The target was a predicted phage recombinase of the RecA/RadA family from Cohaesibacter.

Target sequence: MKNYLSDGNVIDVPAPEGGAKSGAFAQIGSLFGCYVTSAKEGELVGLKRNGKYDVPFTGNAVSVGAKLYWKAADKAFTGAATDNTLVGIAVSASADSRIEIVLVPSVV

Starting nanobody, numbered sequentially along its chain: QVQLQESGGGLVQAGGSLRLSCVASGRDSNLPLMVWFRQAPGKERKFVAAIGRGIIVYAESVKGRFTISRDNAKNTVHLQMNSLKPEDTAVYYCHSYVKRTEEHYWGKGTQVTVSS

Predicted complex (target, then binder):
């Protein structure tokens, strides 16, 4: 395949105001993912668009298979769809204010 | 060695617009990342906007008012500044960091003054 470059799982992006911290999540335009390293604001940093993560989760409980959304204003995952961005699926029940998410690399 | 040169600064009334340019020249001047910073008198240099690999990030204070763009054919990055406020008064610097060589390139800056 001559048009294949890579799996596209990690995309270089400019780190945001205040910098990027390894393991933090970000939405940049239609891209969503997790920073693979830390970087100062305006430096390039890898944004990993896929994978399974153990993340904080508060609000109404959800079960395996629930759609999970990113609430950009709170920098938090939620089960509530309205005004939030679909970013993945729960692969555990929410418990102890945490949940396991699998990111779905898509655009909105 | 890369040289960065800003232009387009000036005096403008609040609500007005300016367009800044940053021209990169010299050997290997096709930089993958271009960043605008600004520094108000007596304050720290602050991030404004970045463009790298076609991906754009803005500081919250400028979102919706400023637009960064790049002309790769001219090695030029632009910052279109609309709805300017007195708080936007600063020297605006063009910057790039090259990770492979760990080199920082800075322009000399261009003054933007927004009057009430």
């Amino acid at each position: 395949m001559k048009n294949y470059l890579s799996d596209g799982n990690v995309i270089d992006v400019p780190a945001p105001e205040g910098g990027a911290k390894s393991g933090a999540f970000a939405q940049i335009g239609s891209l969503f993912g997790c920073y693979v390293t830390s970087a100062k604001e305006g430096e390039l940093v890898g944004l990993k668009r896929n994978g399974k993560y153990d993340v904080p989760f508060t609000g109404n409980a959800v079960s395996v298979g629930a759609k999970l959304y990113w609430k950009a204003a709170d920098k938090a995952f939620t089960g509530a769809a309205t005004d939030n961005t679909l970013v993945g699926i729960a692969v555990s029940a929410s418990a102890d204010s945490r949940i396991e998410i699998v990111l779905v690399p898509s655009v909105v | 060695q890369v040289q960065l040169q800003e232009s387009g600064g000036g005096l403008v009334q609040a609500g007005g617009s300016l367009r800044l340019s940053c021209v990169a020249s010299g050997r290997d001047s096709n930089l993958p990342l271009m960043v605008w910073f600004r520094q108000a008198p007596g304050k720290e240099r602050k991030f404004v906007a970045a463009i790298g690999r076609g991906i754009i990030v803005y500081a919250e204070s400028v979102k919706g008012r400023f637009t960064i763009s790049r002309d790769n054919a001219k090695n030029t990055v632009h910052l279109q500044m609309n709805s300017l406020k007195p708080e936007d008064t600063a020297v605006y610097y063009c910057h790039s960091y090259v990770k492979r060589t760990e080199e920082h390139y800075w322009g000399k800056g261009t003054q933007v003054t927004v009057s009430s």

All structures and binding effects described here were computed rather than measured.

## Variant 1: P32T/V35L

The starting nanobody served as the first template. In its CDR1, P32 had no steady target contact, while V35 rested against target G42. The predicted effect of P32T/V35L on binding was strongly negative, and the pair was discarded. No reliable binding pose emerged. Leucine may have crowded the target backbone, but its effect was not isolated.

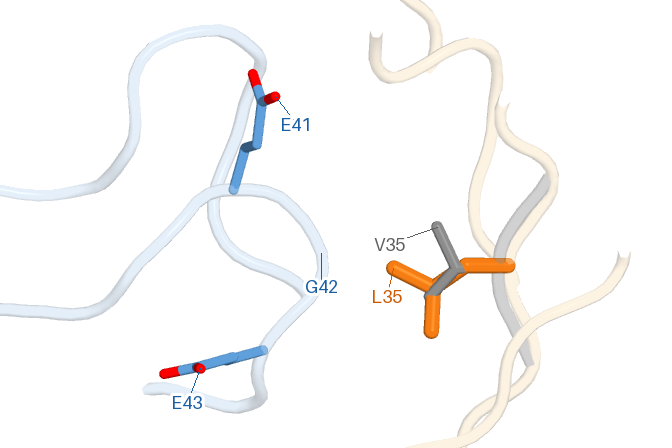
V35L overlaid on the template's pose, with the old side chain gray, the new one orange and target E41, G42 and E43 blue. Here and below, any dashes link polar atoms that lie close in one sampled model; the text goes by what most predictions agree on, which may be fewer bonds.

## Variant 2: I55M

I55, in the binder's CDR2, lay against target V13 and P14. The calculation marked I55M as probably a far worse binder, and it could not be placed confidently on the target. Methionine is also hydrophobic, so the loss suggested a need for isoleucine's stiffer, branched shape.

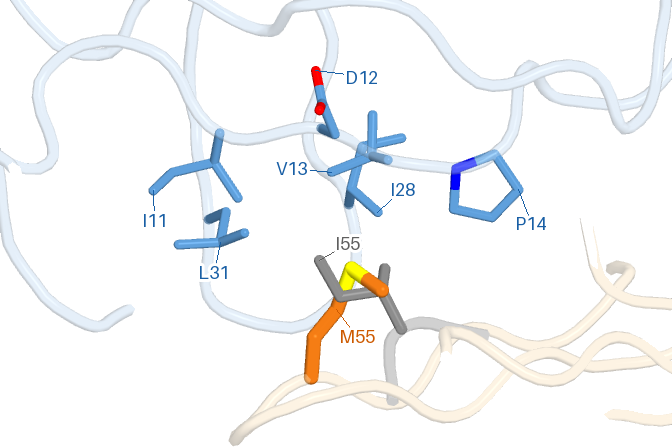
I55M with nearby target residues, including V13, P14, I28 and L31.

## Variant 3: I55W/V57M

This pair enlarged two CDR2 residues: I55, on target V13 and P14, and V57, on target P14 and P16. Next to the template, I55W/V57M was predicted to bind far worse. Its pose was uncertain. The larger side chains may have fitted poorly around the rigid prolines, although neither could be blamed individually.

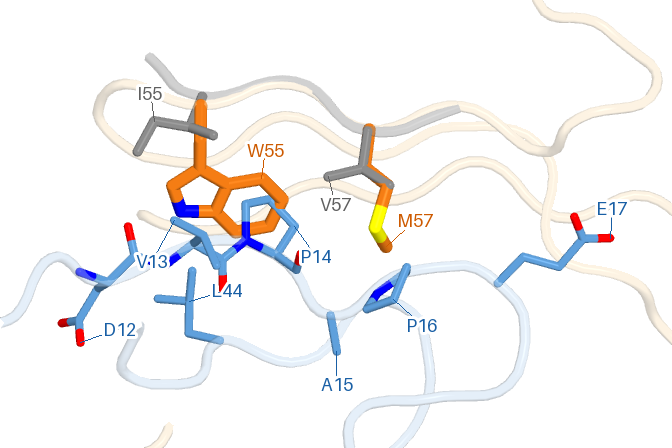
I55W/V57M overlaid on the template's pose, beside target D12 through E17 and L44.

## Variant 4: P32T

Binder P32, which lacked a stable partner, was next changed alone. The P32T variant was expected to bind much less avidly than the template, and it gave no dependable pose. Direct contacts did not explain this; threonine may have altered the shape of CDR1. This substitution alone could have accounted for the loss in variant 1.

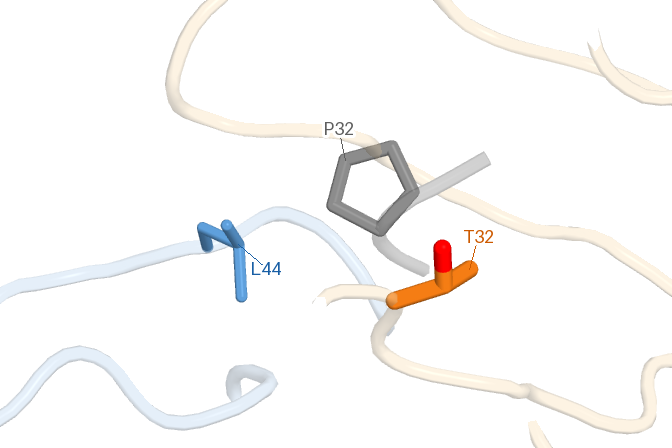
P32T beside target L44.

## Variant 5: A50T/Y97E

Binder A50 touched target P14, and Y97 in CDR3 lay against target E43. In the predictions, A50T/Y97E was a large regression, so the template stayed unchanged. The new contacts could not be assigned. Glutamate may have been repelled by E43, or threonine may have been too bulky beside P14.

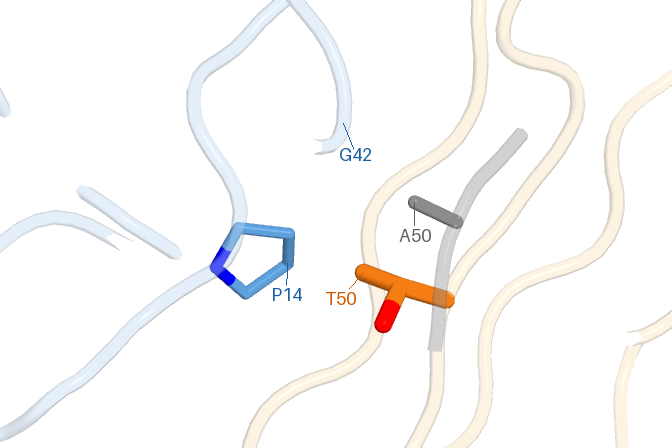
A50T beside target P14 and G42.

## Variant 6: I55L

I55L replaced the binder's isoleucine on target V13 and P14 with its isomer. With this substitution, the modelled complex seemed far more loosely bound and had no well-defined arrangement. Because leucine matches isoleucine in size and hydrophobicity, the result pointed to branching at the β-carbon, which methionine and tryptophan also lack. I55 was retained.

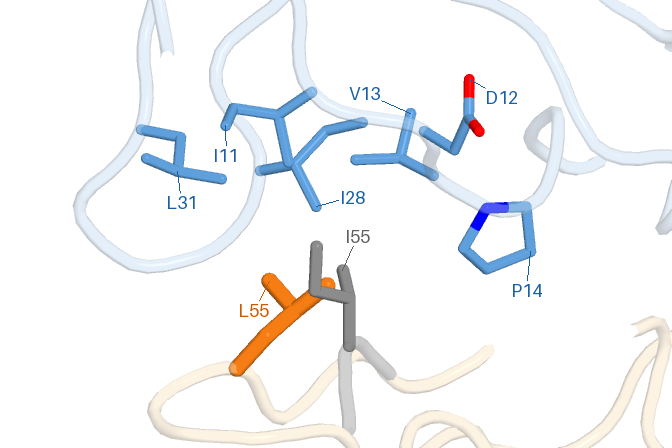
I55L with nearby target residues, including V13, P14, I28 and L31.

## Variant 7: L33A/H104R

Binder L33 contacted target P14, G42, E43 and L44, whereas H104 in CDR3 only grazed target E43. The computed effect of L33A/H104R on binding was positive, and this variant became the template.

A33 kept only the contact with L44, while R104 formed a salt bridge with E43 despite lying near the like charge of target K40. Binder F37 and A50 gained contacts with target E41 and G42, respectively, and binder R53 lost its salt bridge to target D12. The new charge pair may have helped, or the smaller alanine may have let the surfaces settle together; the two effects were not separated.

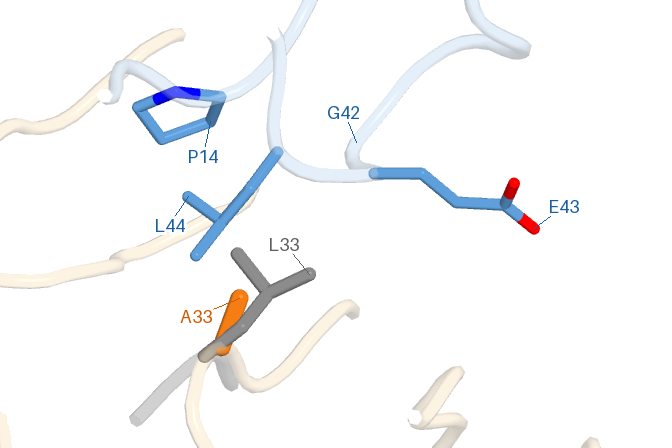
L33A beside target P14, G42, E43 and L44.

## Variant 8: V35H

V35H changed the binder valine that rested on target G42. It emerged from the modelling as probably a much worse binder, without a trustworthy pose, and was dropped. Packing against glycine means approaching the backbone closely, which probably left little room for a larger, polar ring.

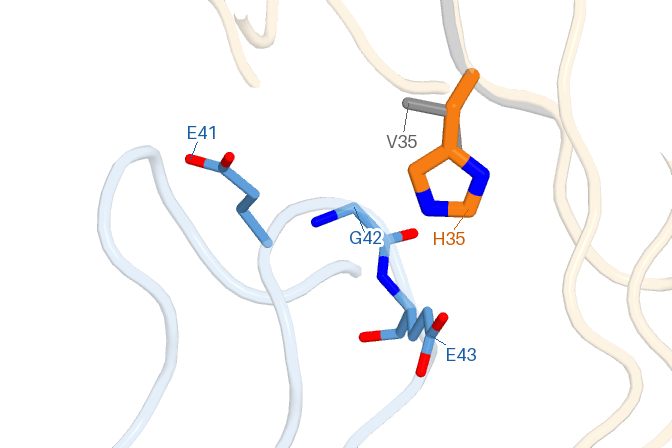
V35H overlaid on the template's pose, beside target E41, G42 and E43.

## Variant 9: P32F

In this template, binder P32 lightly brushed target L44. The P32F variant was predicted to bind about equally well and was not adopted. Even the large ring made only marginal contact with L44. Proline was therefore not essential here, and the earlier loss may have been specific to threonine or to the starting background.

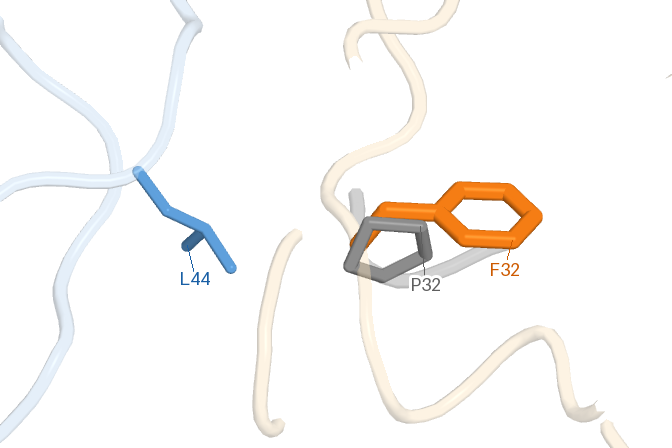
P32F beside target L44.

## Variant 10: G52S

G52 in the binder's CDR2 scarcely reached target P14 and L44. The G52S variant was expected to bind about as well as the template, which was kept. Serine packed against P14, suggesting that there was room for a side chain but that such a small one added little.

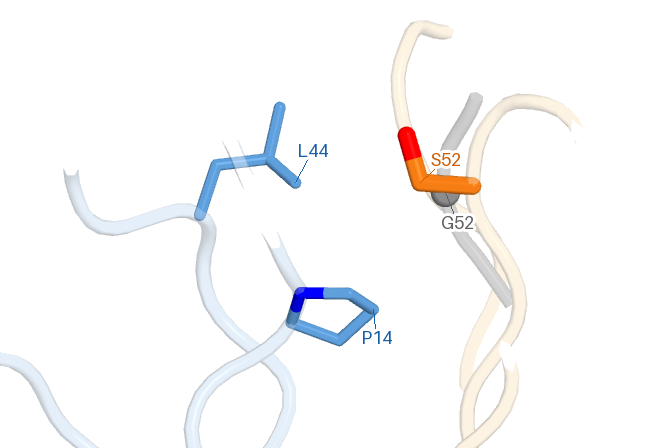
G52S beside target P14 and L44.

## Variant 11: V57Y/Y97K

Binder V57 now contacted target P14 and I28, and binder Y97 still lay on target E43. V57Y/Y97K was computed to be a major step back from the template, with no reliable pose. Any attraction between lysine and E43 was apparently insufficient. Crowding at position 57 or loss of the ring at 97 could each have been responsible.

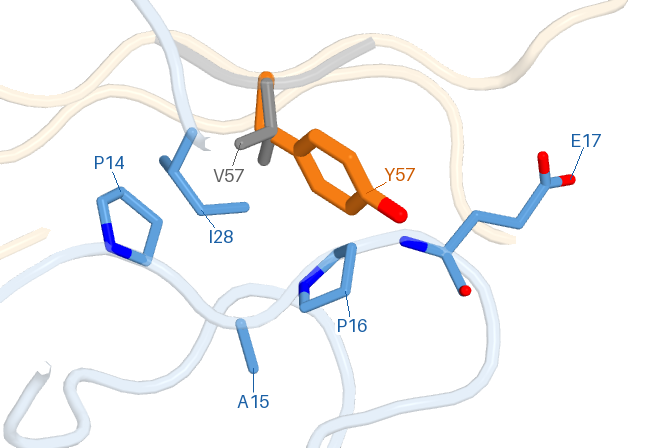
V57Y overlaid on the template's pose, beside target P14 through E17 and I28.

## Variant 12: G52T

G52T introduced a β-branched residue where the binder's glycine had only skimmed target P14 and L44. The modelled complex seemed more loosely bound, and glycine was retained. Threonine nevertheless packed against target V13, P14 and L44, so contacts alone did not explain the loss. Branching so near the backbone may have strained the loop.

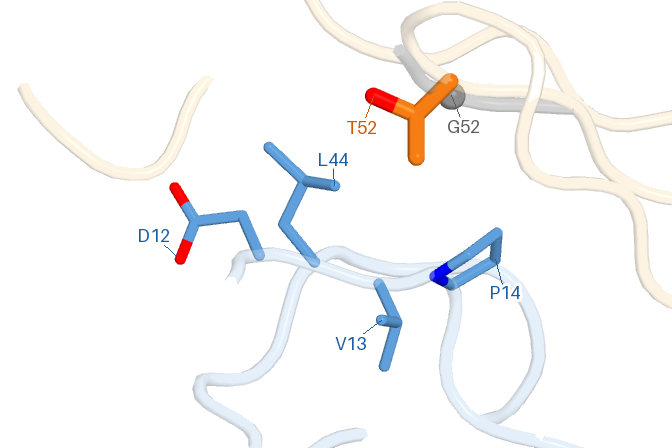
G52T beside target D12, V13, P14 and L44.

## Variant 13: R104Y

Binder R104 paired with target E43 while sitting close to target K40. The predicted effect of R104Y on binding was neutral, and arginine stayed. Tyrosine hardly touched either residue. Binder R53 regained its salt bridge to target D12 and met target L44, while binder F47 lost contact with target G42. These changes, with relief of the repulsion from K40, may have balanced the loss of the E43 bridge.

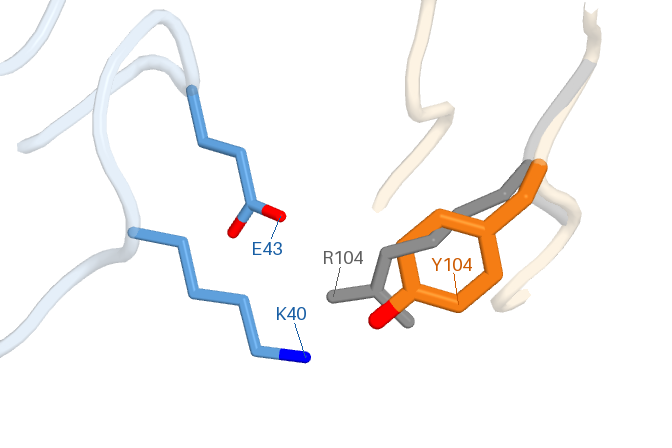
R104Y beside target K40 and E43.

## Variant 14: G52N/R104K

This pair altered binder G52, in faint contact with target P14 and L44, and binder R104, the partner of target E43. Compared with the template, G52N/R104K was predicted to bind similarly and was not carried forward.

N52 packed against P14 and L44 and hydrogen-bonded to the backbone of target D12. K104 lacked the salt bridge but remained near target K40. Binder I55 reached target L31, and binder A50 left target G42. A gain at 52 may have offset a loss at 104.

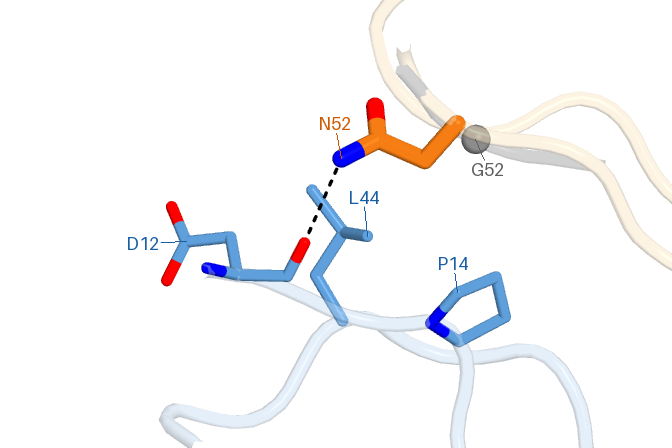
G52N beside target D12, P14 and L44.

## Variant 15: I51L

Binder I51 made only glancing contact with target P14. The I51L variant was expected to bind about as avidly as the template, which remained in place. Leucine was equally peripheral, probably explaining the tolerance. Binder R53 formed a salt bridge with target D12 and touched target L44, without evident benefit.

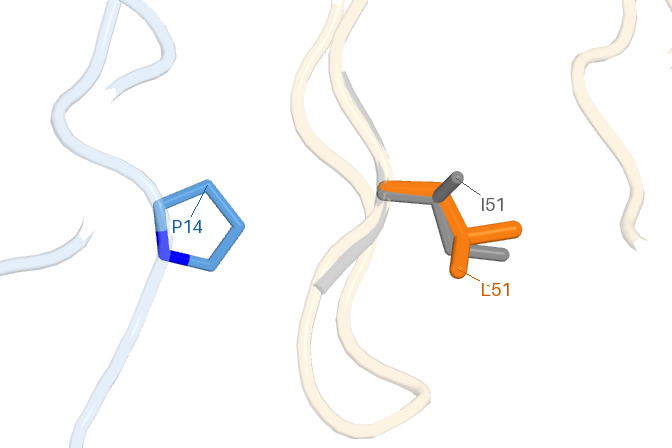
I51L beside target P14.

## Variant 16: G52H

G52H put an imidazole ring where the binder's glycine had barely met target P14 and L44. It was a predicted improvement and became the new template. Histidine packed against target D12, P14 and L44, although binder A50 lost contact with target G42. The flat ring probably covered more surface than serine while avoiding threonine's branch beside the backbone.

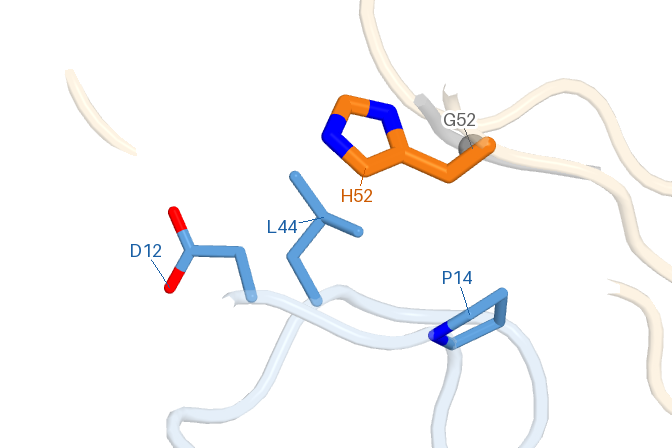
G52H beside target D12, P14 and L44.

## Variant 17: P32N

Binder P32 still only brushed target L44. With P32N, the modelled complex seemed just as tightly bound, and proline was kept. Asparagine likewise stayed at the margin, which may explain its small effect. Binder A50 regained target G42 and binder K99 formed a salt bridge with target D12, but no net advantage followed.

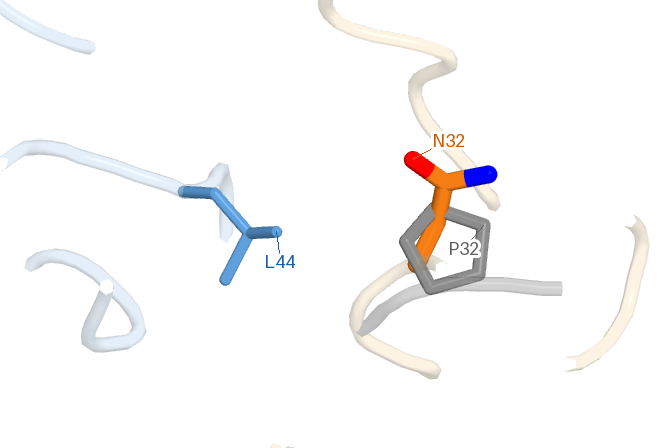
P32N beside target L44.

## Variant 18: I51V/I55E

Binder I51 grazed target P14, whereas I55 packed against target V13 and P14. The computed effect of I51V/I55E on binding was strongly negative, and the pair was rejected. V51 remained peripheral, E55 exchanged both partners for target L31, and binder A50 regained target G42. Placing a charge on a hydrophobic patch was the likelier cause, although I55E was not tested alone.

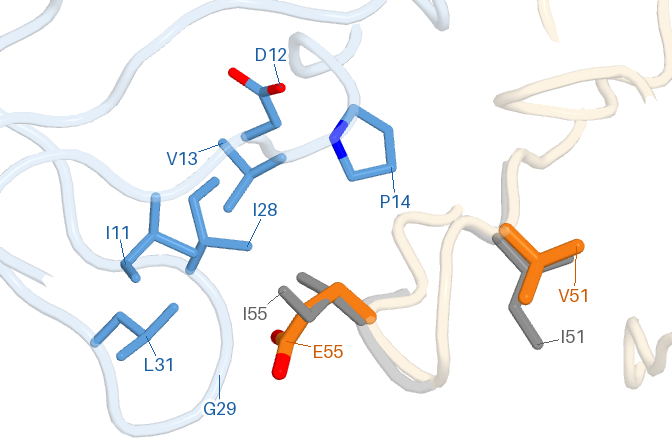
I51V/I55E with nearby target residues, including V13, P14, I28 and L31.

## The final design and the target's preferences

The best design carried L33A/G52H/H104R and was predicted to bind far better than the starting nanobody. Its interface was modelled with moderate confidence.

Final sequence: QVQLQESGGGLVQAGGSLRLSCVASGRDSNLPAMVWFRQAPGKERKFVAAIHRGIIVYAESVKGRFTISRDNAKNTVHLQMNSLKPEDTAVYYCHSYVKRTEERYWGKGTQVTVSS

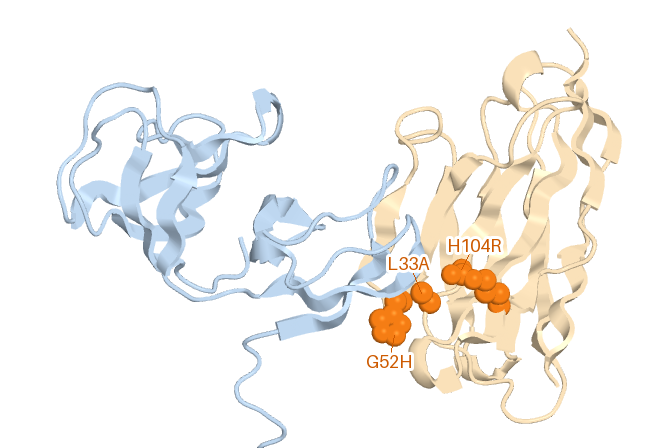
The final complex, with the target pale blue, the binder pale orange and the substituted side chains as orange spheres.

The predictions favored a close fit of CDR2 around target P14: a small A50, a histidine ring at 52 that also reached target D12 and L44, and isoleucine at 55. Binder V57 extended this surface to target P16 and I28.

Along target E41 to L44, they favored compact residues at binder 33 and 35, alongside aromatic F37, F47 and Y97. Binder F47 and E60 also contacted target E17, although the framework was never varied. Binder R104 paired with target E43, but tyrosine served about as well.

The predictions disfavored replacing binder I55, even with leucine, and introducing histidine at 35 or threonine at 52. Threonine at 32 was harmful in the starting background. Larger residues at 50 or 57 and charges at 97 fared poorly, though they were tested only in pairs. Overall, side-chain shape appeared to matter more than additional contacts or salt bridges.